The target was a bacterial protein containing a phosphotyrosine protein phosphatase I domain. The binding site spanned its phosphate-binding loop and the neighbouring loops and helices.

Target sequence: MPSVLFVCSANICRSPMAMAIFQSQVEQEPEIWLVESAGTWAPEGAPASVRSQMLLAERGLDLSNHRSRRVSREIIGSFDLVLTMEDGHKEALQIEFPDLAERIYLLSEMVGLKYNIADPMVGSDEDFRLTEHAITQILKDGYETIVQLASVNLSSAIE

The starting design was a 65-residue minibinder with two helices joined by a loop: SKRRKRRKKFKRMVLKDIRREAKALEDLPDMDDEQAELLDDYKEMIKEIEEEIKELEEEEKKEKQ

This is the structural model for those sequences.
Amino acid sequence: MPSVLFVCSANICRSPMAMAIFQSQVEQEPEIWLVESAGTWAPEGAPASVRSQMLLAERGLDLSNHRSRRVSREIIGSFDLVLTMEDGHKEALQIEFPDLAERIYLLSEMVGLKYNIADPMVGSDEDFRLTEHAITQILKDGYETIVQLASVNLSSAIE
Amino acid sequence: SKRRKRRKKFKRMVLKDIRREAKALEDLPDMDDEQAELLDDYKEMIKEIEEEIKELEEEEKKEKQ
Repeated sequence: MPSVLFVCSANICRSPMAMAIFQSQVEQEPEIWLVESAGTWAPEGAPASVRSQMLLAERGLDLSNHRSRRVSREIIGSFDLVLTMEDGHKEALQIEFPDLAERIYLLSEMVGLKYNIADPMVGSDEDFRLTEHAITQILKDGYETIVQLASVNLSSAIE
Repeated sequence: SKRRKRRKKFKRMVLKDIRREAKALEDLPDMDDEQAELLDDYKEMIKEIEEEIKELEEEEKKEKQ
């Protein structure tokens, strides 16, 4: 069972959004995925942002049960692929968990690029919509790369 | 130890990120309630990280003595 963990700072906006979008996307596929999210320095048990919840509800996606959590070795080590919203998140995790560095990527690397998904919490409702759209597009266009990377790491972990 | 050095560096990187995000919230002319709550959370998290870094630095000093 392939697995992916989405990571941002607080685990209340970007990474829960990516988690819900990817989970919905892979329901169309024959493989069953484990899809979760976490934050590099998340508050304990916080709900997803109200604007993220409302935006995803427009798509029929439910984040109301999401509770934020902080990364740990146990969490990171449980996933075949770790996708971070910002390069700084990737670098920090690779420094903290050097033996797991090969499974940690910046989200935009799934489409062959290298740019951050900025935190919309400091912005307007339009910034939330742009963030949701950007994540959706990367997860669609990068799906084959995501499958390939999760499969390589799954083979290494099992064998 | 190598592990303590990695943990210090990780915490310093996270602290830099949280400080940047907290400043962006503070600079908003009209924060909504959710933004204000997040800023309060960030302020508490900054205090926690600073204390944890201080503890790691004290441990490092003891090992060198």

All structures were computed, and every binding outcome was inferred from them without measurement. Each variant carried mutations in the binder and was compared with the parent, the best design up to that point.

L25→E replaced a first-helix leucine that rested against target V122. The variant was predicted to bind far worse. Glutamate still reached the valine, so the loss probably came from placing a charge against a nonpolar side chain.

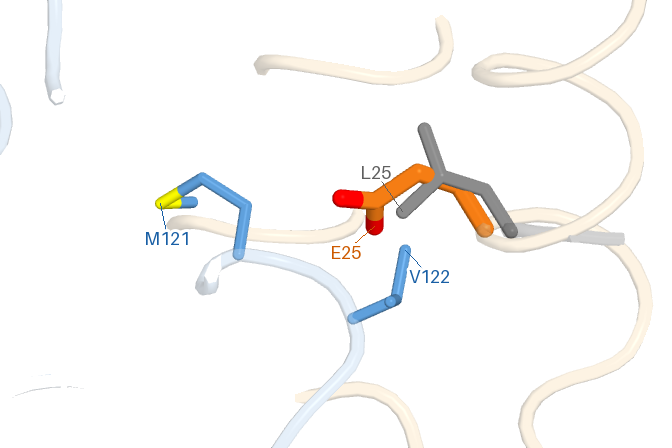
L25→E is shown with the old side chain in gray, the new one in orange, and target M121 and V122 in blue. In every panel, a dashed line is a polar contact in that particular model; only those that persist from model to model count as bonds in the text.

F10→I changed a first-helix phenylalanine that lay against target W41, A92 and E96. Predicted binding was much worse. Isoleucine met target I95 and E96 but not W41 or A92, and binder E52 also lost W41. A short, branched side chain apparently could not span the same surface.

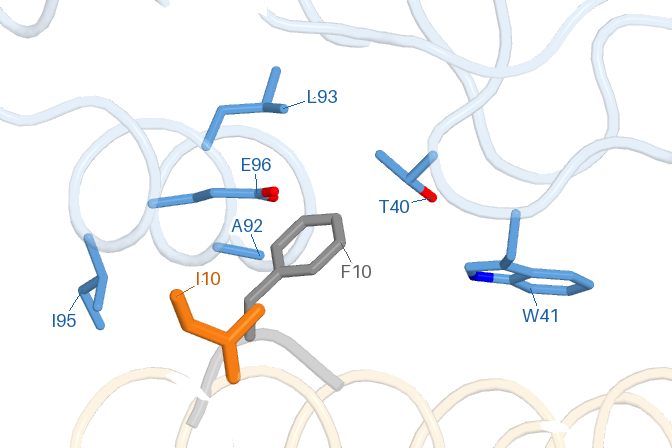
F10→I is shown among target W41, A92, I95 and E96.

L25→Q and L38→I together altered the leucine on target V122 and a second-helix leucine on target M121. The pair was predicted to bind worse. Both contacts persisted and I38 added target I12, while binder E34 lost M121. Polarity at position 25 may again have been costly, although the two effects were not separated.

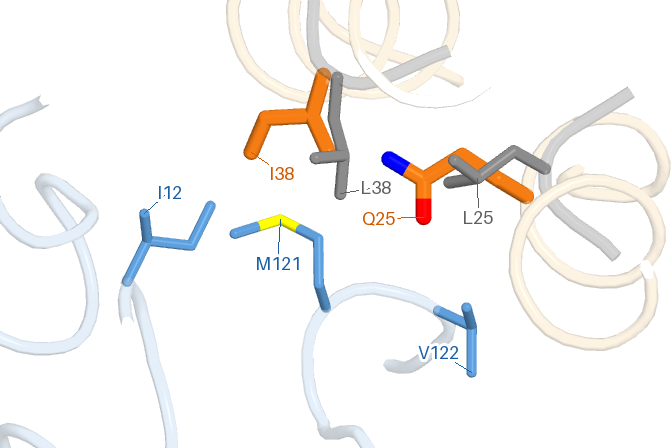
L25→Q and L38→I appear with target I12, M121 and V122.

K9→Y exchanged a first-helix lysine that leaned on target I95. Binding was predicted to be worse. Tyrosine kept that contact and hydrogen-bonded to target E91, but binder M13 lost I95, suggesting that the ring disturbed neighbouring packing.

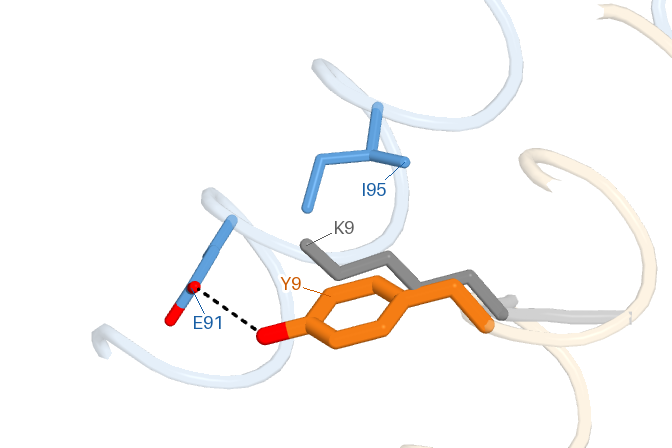
K9→Y is shown beside target E91 and I95.

M31→Q altered a loop methionine with no lasting target contact. Predicted binding was essentially unchanged. Glutamine also stayed clear of the target, which probably explained the indifference.

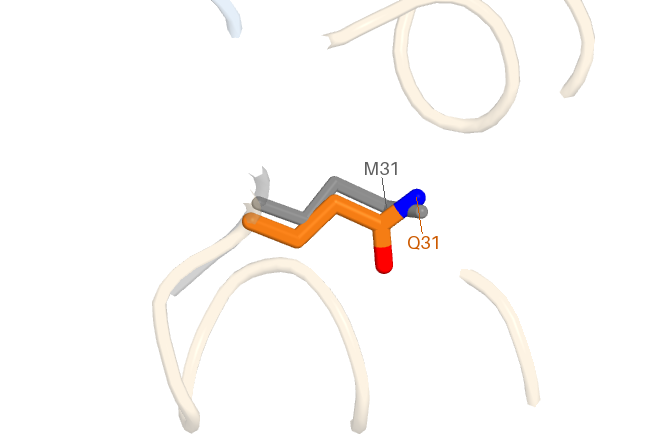
M31→Q is shown with no target residue near enough to draw.

E34→L replaced a second-helix glutamate that touched target S49, V50 and M121 and hydrogen-bonded to the V50 backbone. This variant was predicted to bind worse. Leucine only grazed V50, and its side chain's inability to form a hydrogen bond was the likely cause.

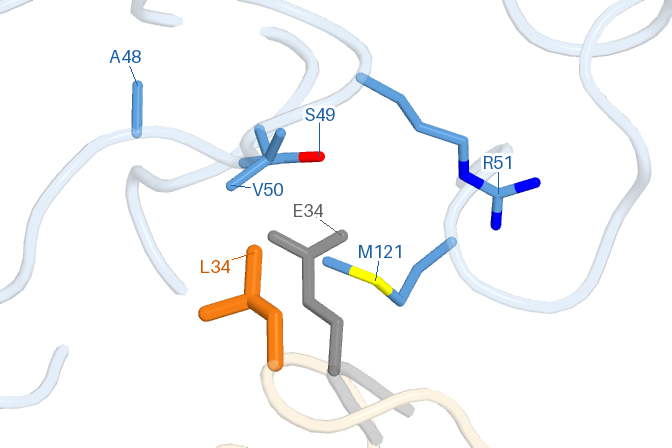
E34→L appears near target S49, V50, R51 and M121.

F10→H put a different ring in place of the phenylalanine on target W41, A92 and E96. The prediction was for far worse binding. Histidine retained A92 and E96 but lost W41, while binder R6 gained target I95. Both replacements of F10 had thus lost the tryptophan, pointing to a need for a large, nonpolar ring.

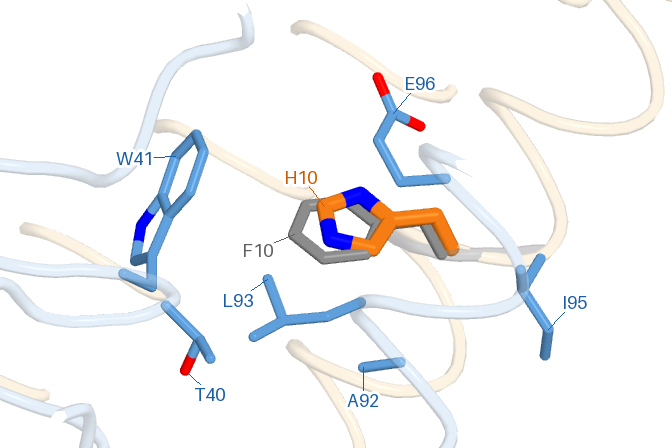
F10→H is shown among target W41, A92, I95 and E96.

R6→S shortened an arginine, early in the first helix, that contacted target P98. The variant was predicted to bind about as well as the parent. Serine merely brushed target I95 and E96, so the proline contact seemed dispensable.

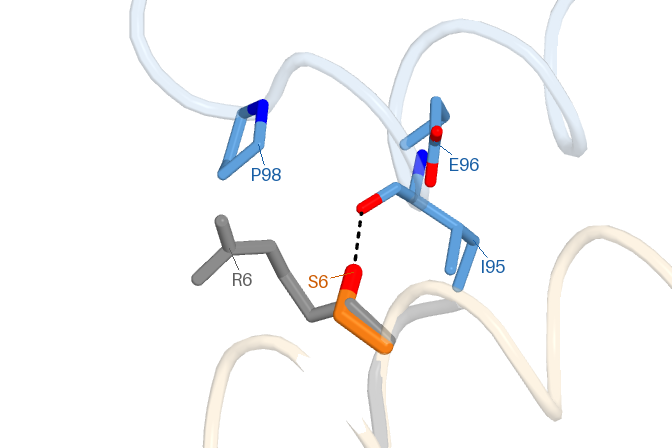
R6→S appears with target I95, E96 and P98.

A24→L enlarged a first-helix alanine that only just reached target V122. Predicted binding stayed level. Leucine settled against the valine, and binder E21, Q35 and M45 gained contacts with target D119, G123 and A42, respectively. E21 lost its hydrogen bond to target S9, possibly offsetting these gains.

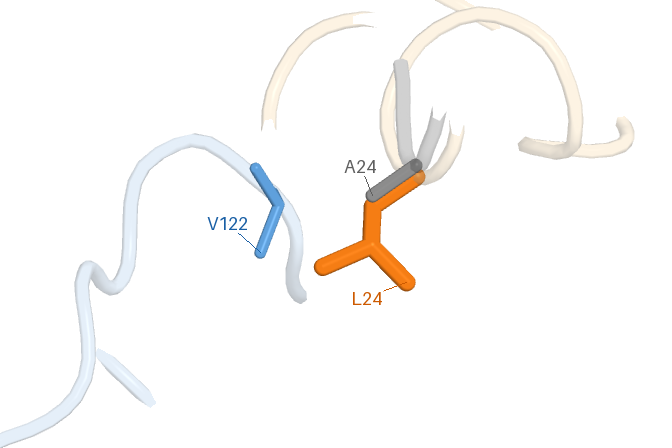
A24→L is shown next to target V122.

V14→I added a carbon to a first-helix valine lying on target W41. No appreciable change in binding was predicted. Isoleucine kept W41 and also reached target T40, suggesting room for a slightly larger group but little benefit from it.

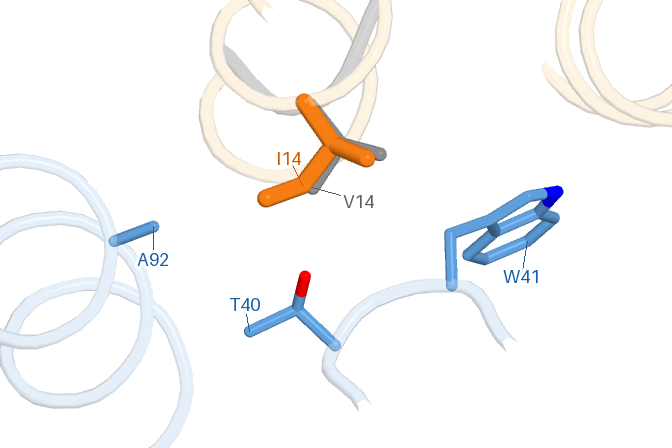
V14→I appears with target T40, W41 and A92.

M45→Q and I49→L changed second-helix residues that both bordered target W41. Predicted binding was comparable to the parent's. Both new side chains still met the tryptophan, and this part of the interface appeared tolerant.

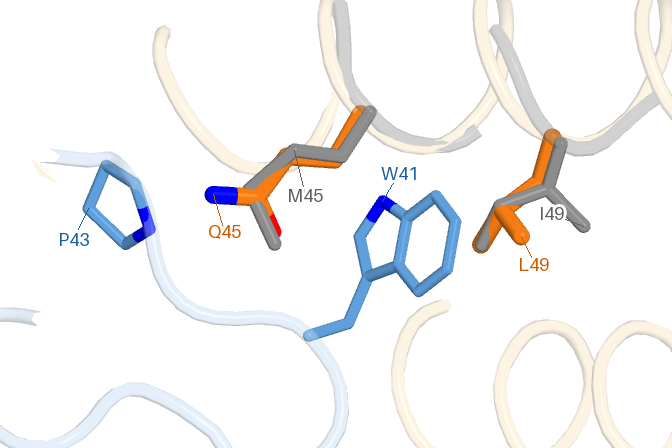
M45→Q and I49→L are shown beside target W41 and P43.

V14→N and R20→G replaced the valine on target W41 and a first-helix arginine that formed a salt bridge with target E86. The combination was predicted to bind far worse. Asparagine remained on W41, but the salt bridge vanished. Binder E21 lost its bond to target S9, and binder M45 gained target A42. The missing bridge, a polar group against tryptophan, or glycine's weak helix preference could each have contributed.

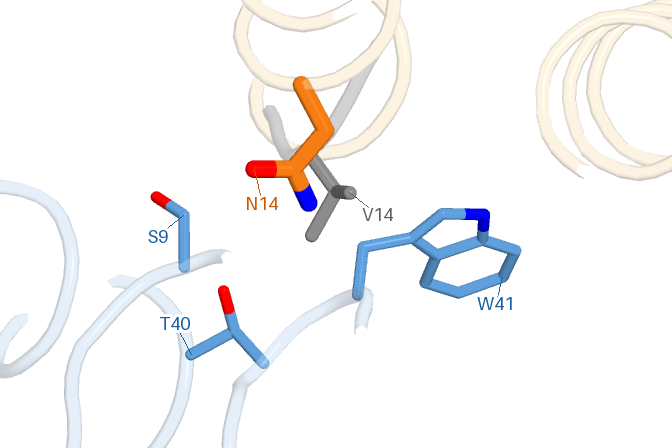
V14→N is shown with target S9, T40 and W41.

M13→G and L38→F changed a first-helix methionine on target E91, A92 and I95, and the leucine on target M121. Much worse binding was predicted. Phenylalanine contacted target I12 and M121, whereas glycine had no stable contact. Lost packing and helix stability at position 13 were plausible causes, but neither mutation was tested alone.

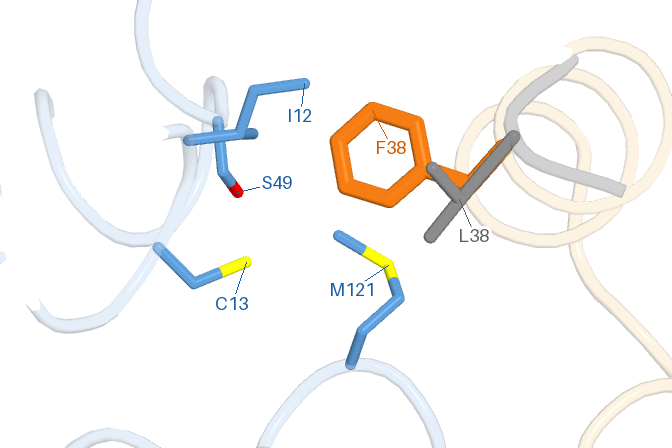
L38→F appears among target I12, C13, S49 and M121.

D17→M, made with the starting design still the parent, replaced a first-helix aspartate in marginal contact with target H89. The variant was predicted to bind better and became the parent. Methionine lay along target E86, G88 and H89. It probably filled unused space while also removing a negative charge near E86.

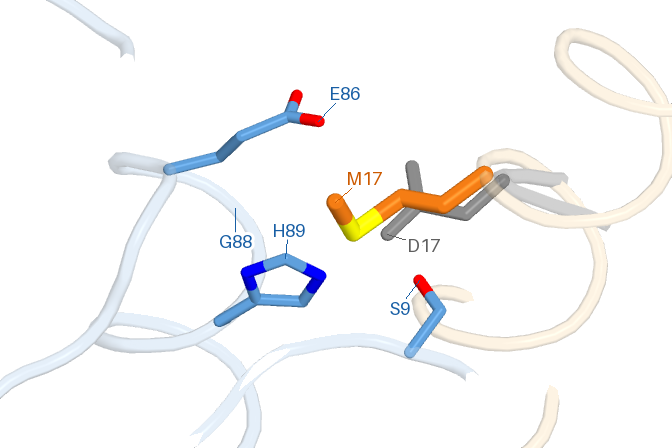
D17→M is shown with target S9, E86, G88 and H89.

M13→I and L38→W altered residues that, in this parent, touched target E91 and A92, and target I12 and M121, respectively. Predicted binding was better, and both mutations were carried forward with M17. Isoleucine preserved the methionine's contacts, while tryptophan kept the leucine's and extended to target C13 and S49. Binder L25 and Y42 gained target M121 and binder V14 gained target T40, although binder A24 lost V122 and E34 lost M121. The broad indole ring may have filled the space beside the phosphate-binding loop, but the gain could be assigned only to the pair.

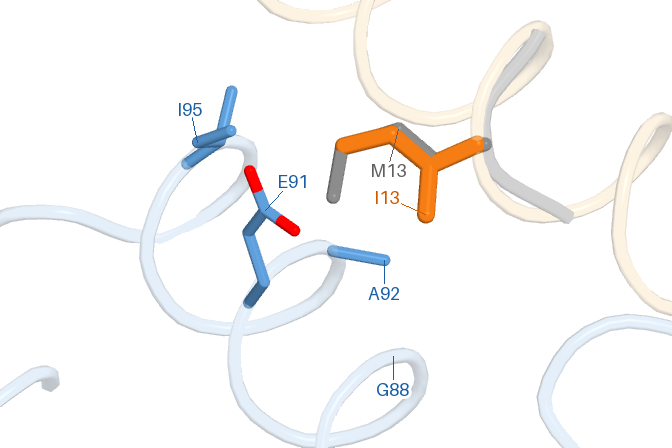
M13→I appears with target G88, E91, A92 and I95.

E21→M replaced a first-helix glutamate that hydrogen-bonded to target S9 and formed a salt bridge with target R14, close to the acidic target residues E86 and D119. The variant was predicted to bind much like the parent and was not kept. Methionine rested on target D119 and M121, with some contacts shifting elsewhere. Relief of charge repulsion may have balanced the lost polar bonds.

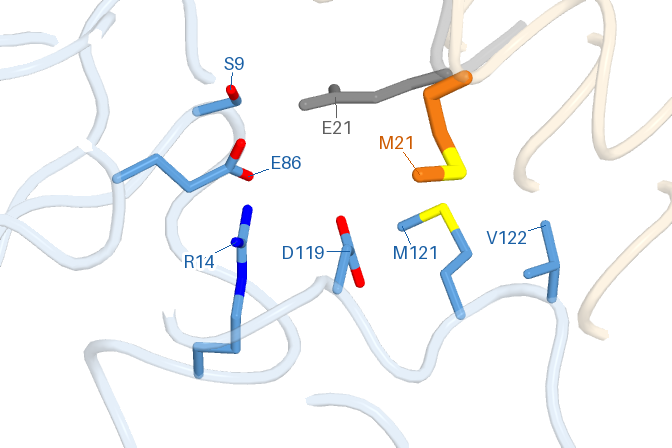
E21→M is shown among target S9, R14, E86, D119 and M121.

M45→K changed a methionine that now lay against target W41 and P43 and made a backbone hydrogen bond to W41. Binding was predicted to be worse. Lysine still touched both residues but lacked the bond and sat near target R70, while binder F10 lost W41 and V14 lost target T40. Repulsion from the arginine was a likely cause.

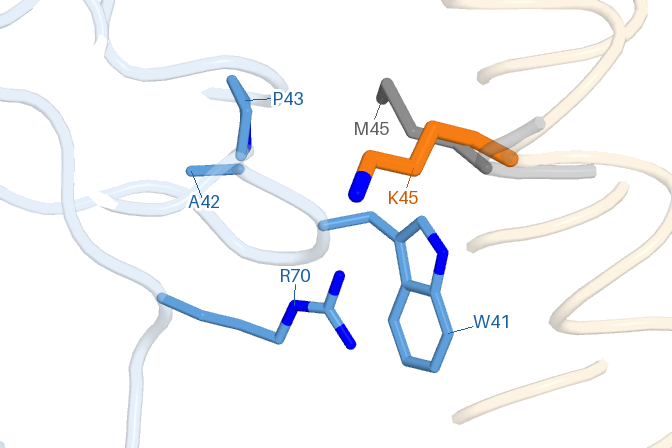
M45→K appears with target W41, A42, P43 and R70.

M45→S shortened the same methionine on target W41 and P43. Predicted binding hardly moved, and the parent was retained. Serine made only glancing contact with W41, and binder E21 gained target M121. Because glutamine had also been tolerated here, the lysine penalty seemed to reflect charge more than the loss of methionine.

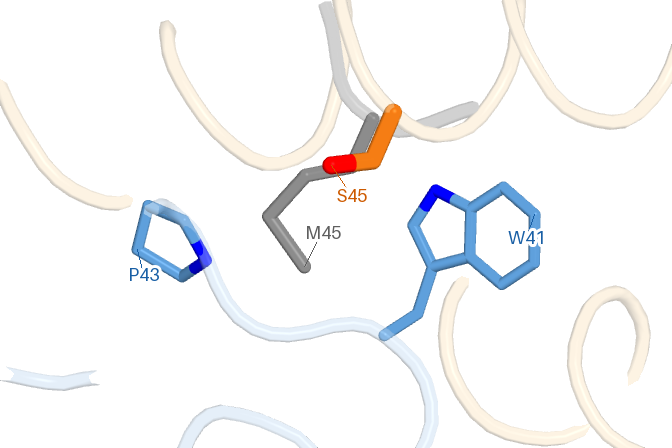
M45→S is shown beside target W41 and P43.

The best design overall carried M13→I, D17→M and L38→W. It was predicted to bind far better than the starting design, and its interface was modelled with confidence.

Final sequence: SKRRKRRKKFKRIVLKMIRREAKALEDLPDMDDEQAEWLDDYKEMIKEIEEEIKELEEEEKKEKQ

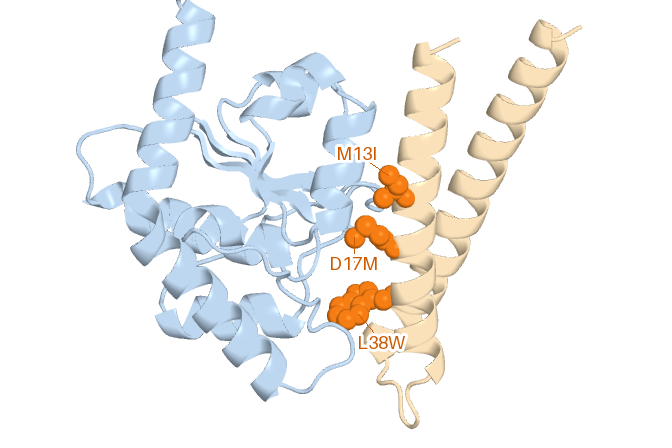
The final complex is shown with the target in pale blue, the binder in pale orange, and side chains that differ from the start as orange spheres.

Taken together, the predictions favored a binder with well-fitted nonpolar side chains along its first helix: phenylalanine at position 10 against target W41, methionine at 17 along target E86, G88 and H89, and leucine at 25 against target M121 and V122. Isoleucine at 13, on target E91 and A92, was favored jointly with tryptophan at 38, on target I12, C13, S49 and M121. At position 34, a glutamate able to hydrogen-bond to the target V50 backbone was preferred to leucine. Binder positions 6, 21, 24 and 31 accepted the replacements tried, as 14 did isoleucine and 45 did neutral polar residues.

The changes to avoid, according to the predictions, were a smaller or more polar side chain at binder position 10, a negative charge and perhaps any polar group at 25, tyrosine at 9, and a positive charge at 45 near target R70. Glycine at 13 or 20 also appeared unfavorable, although each was seen only alongside another mutation.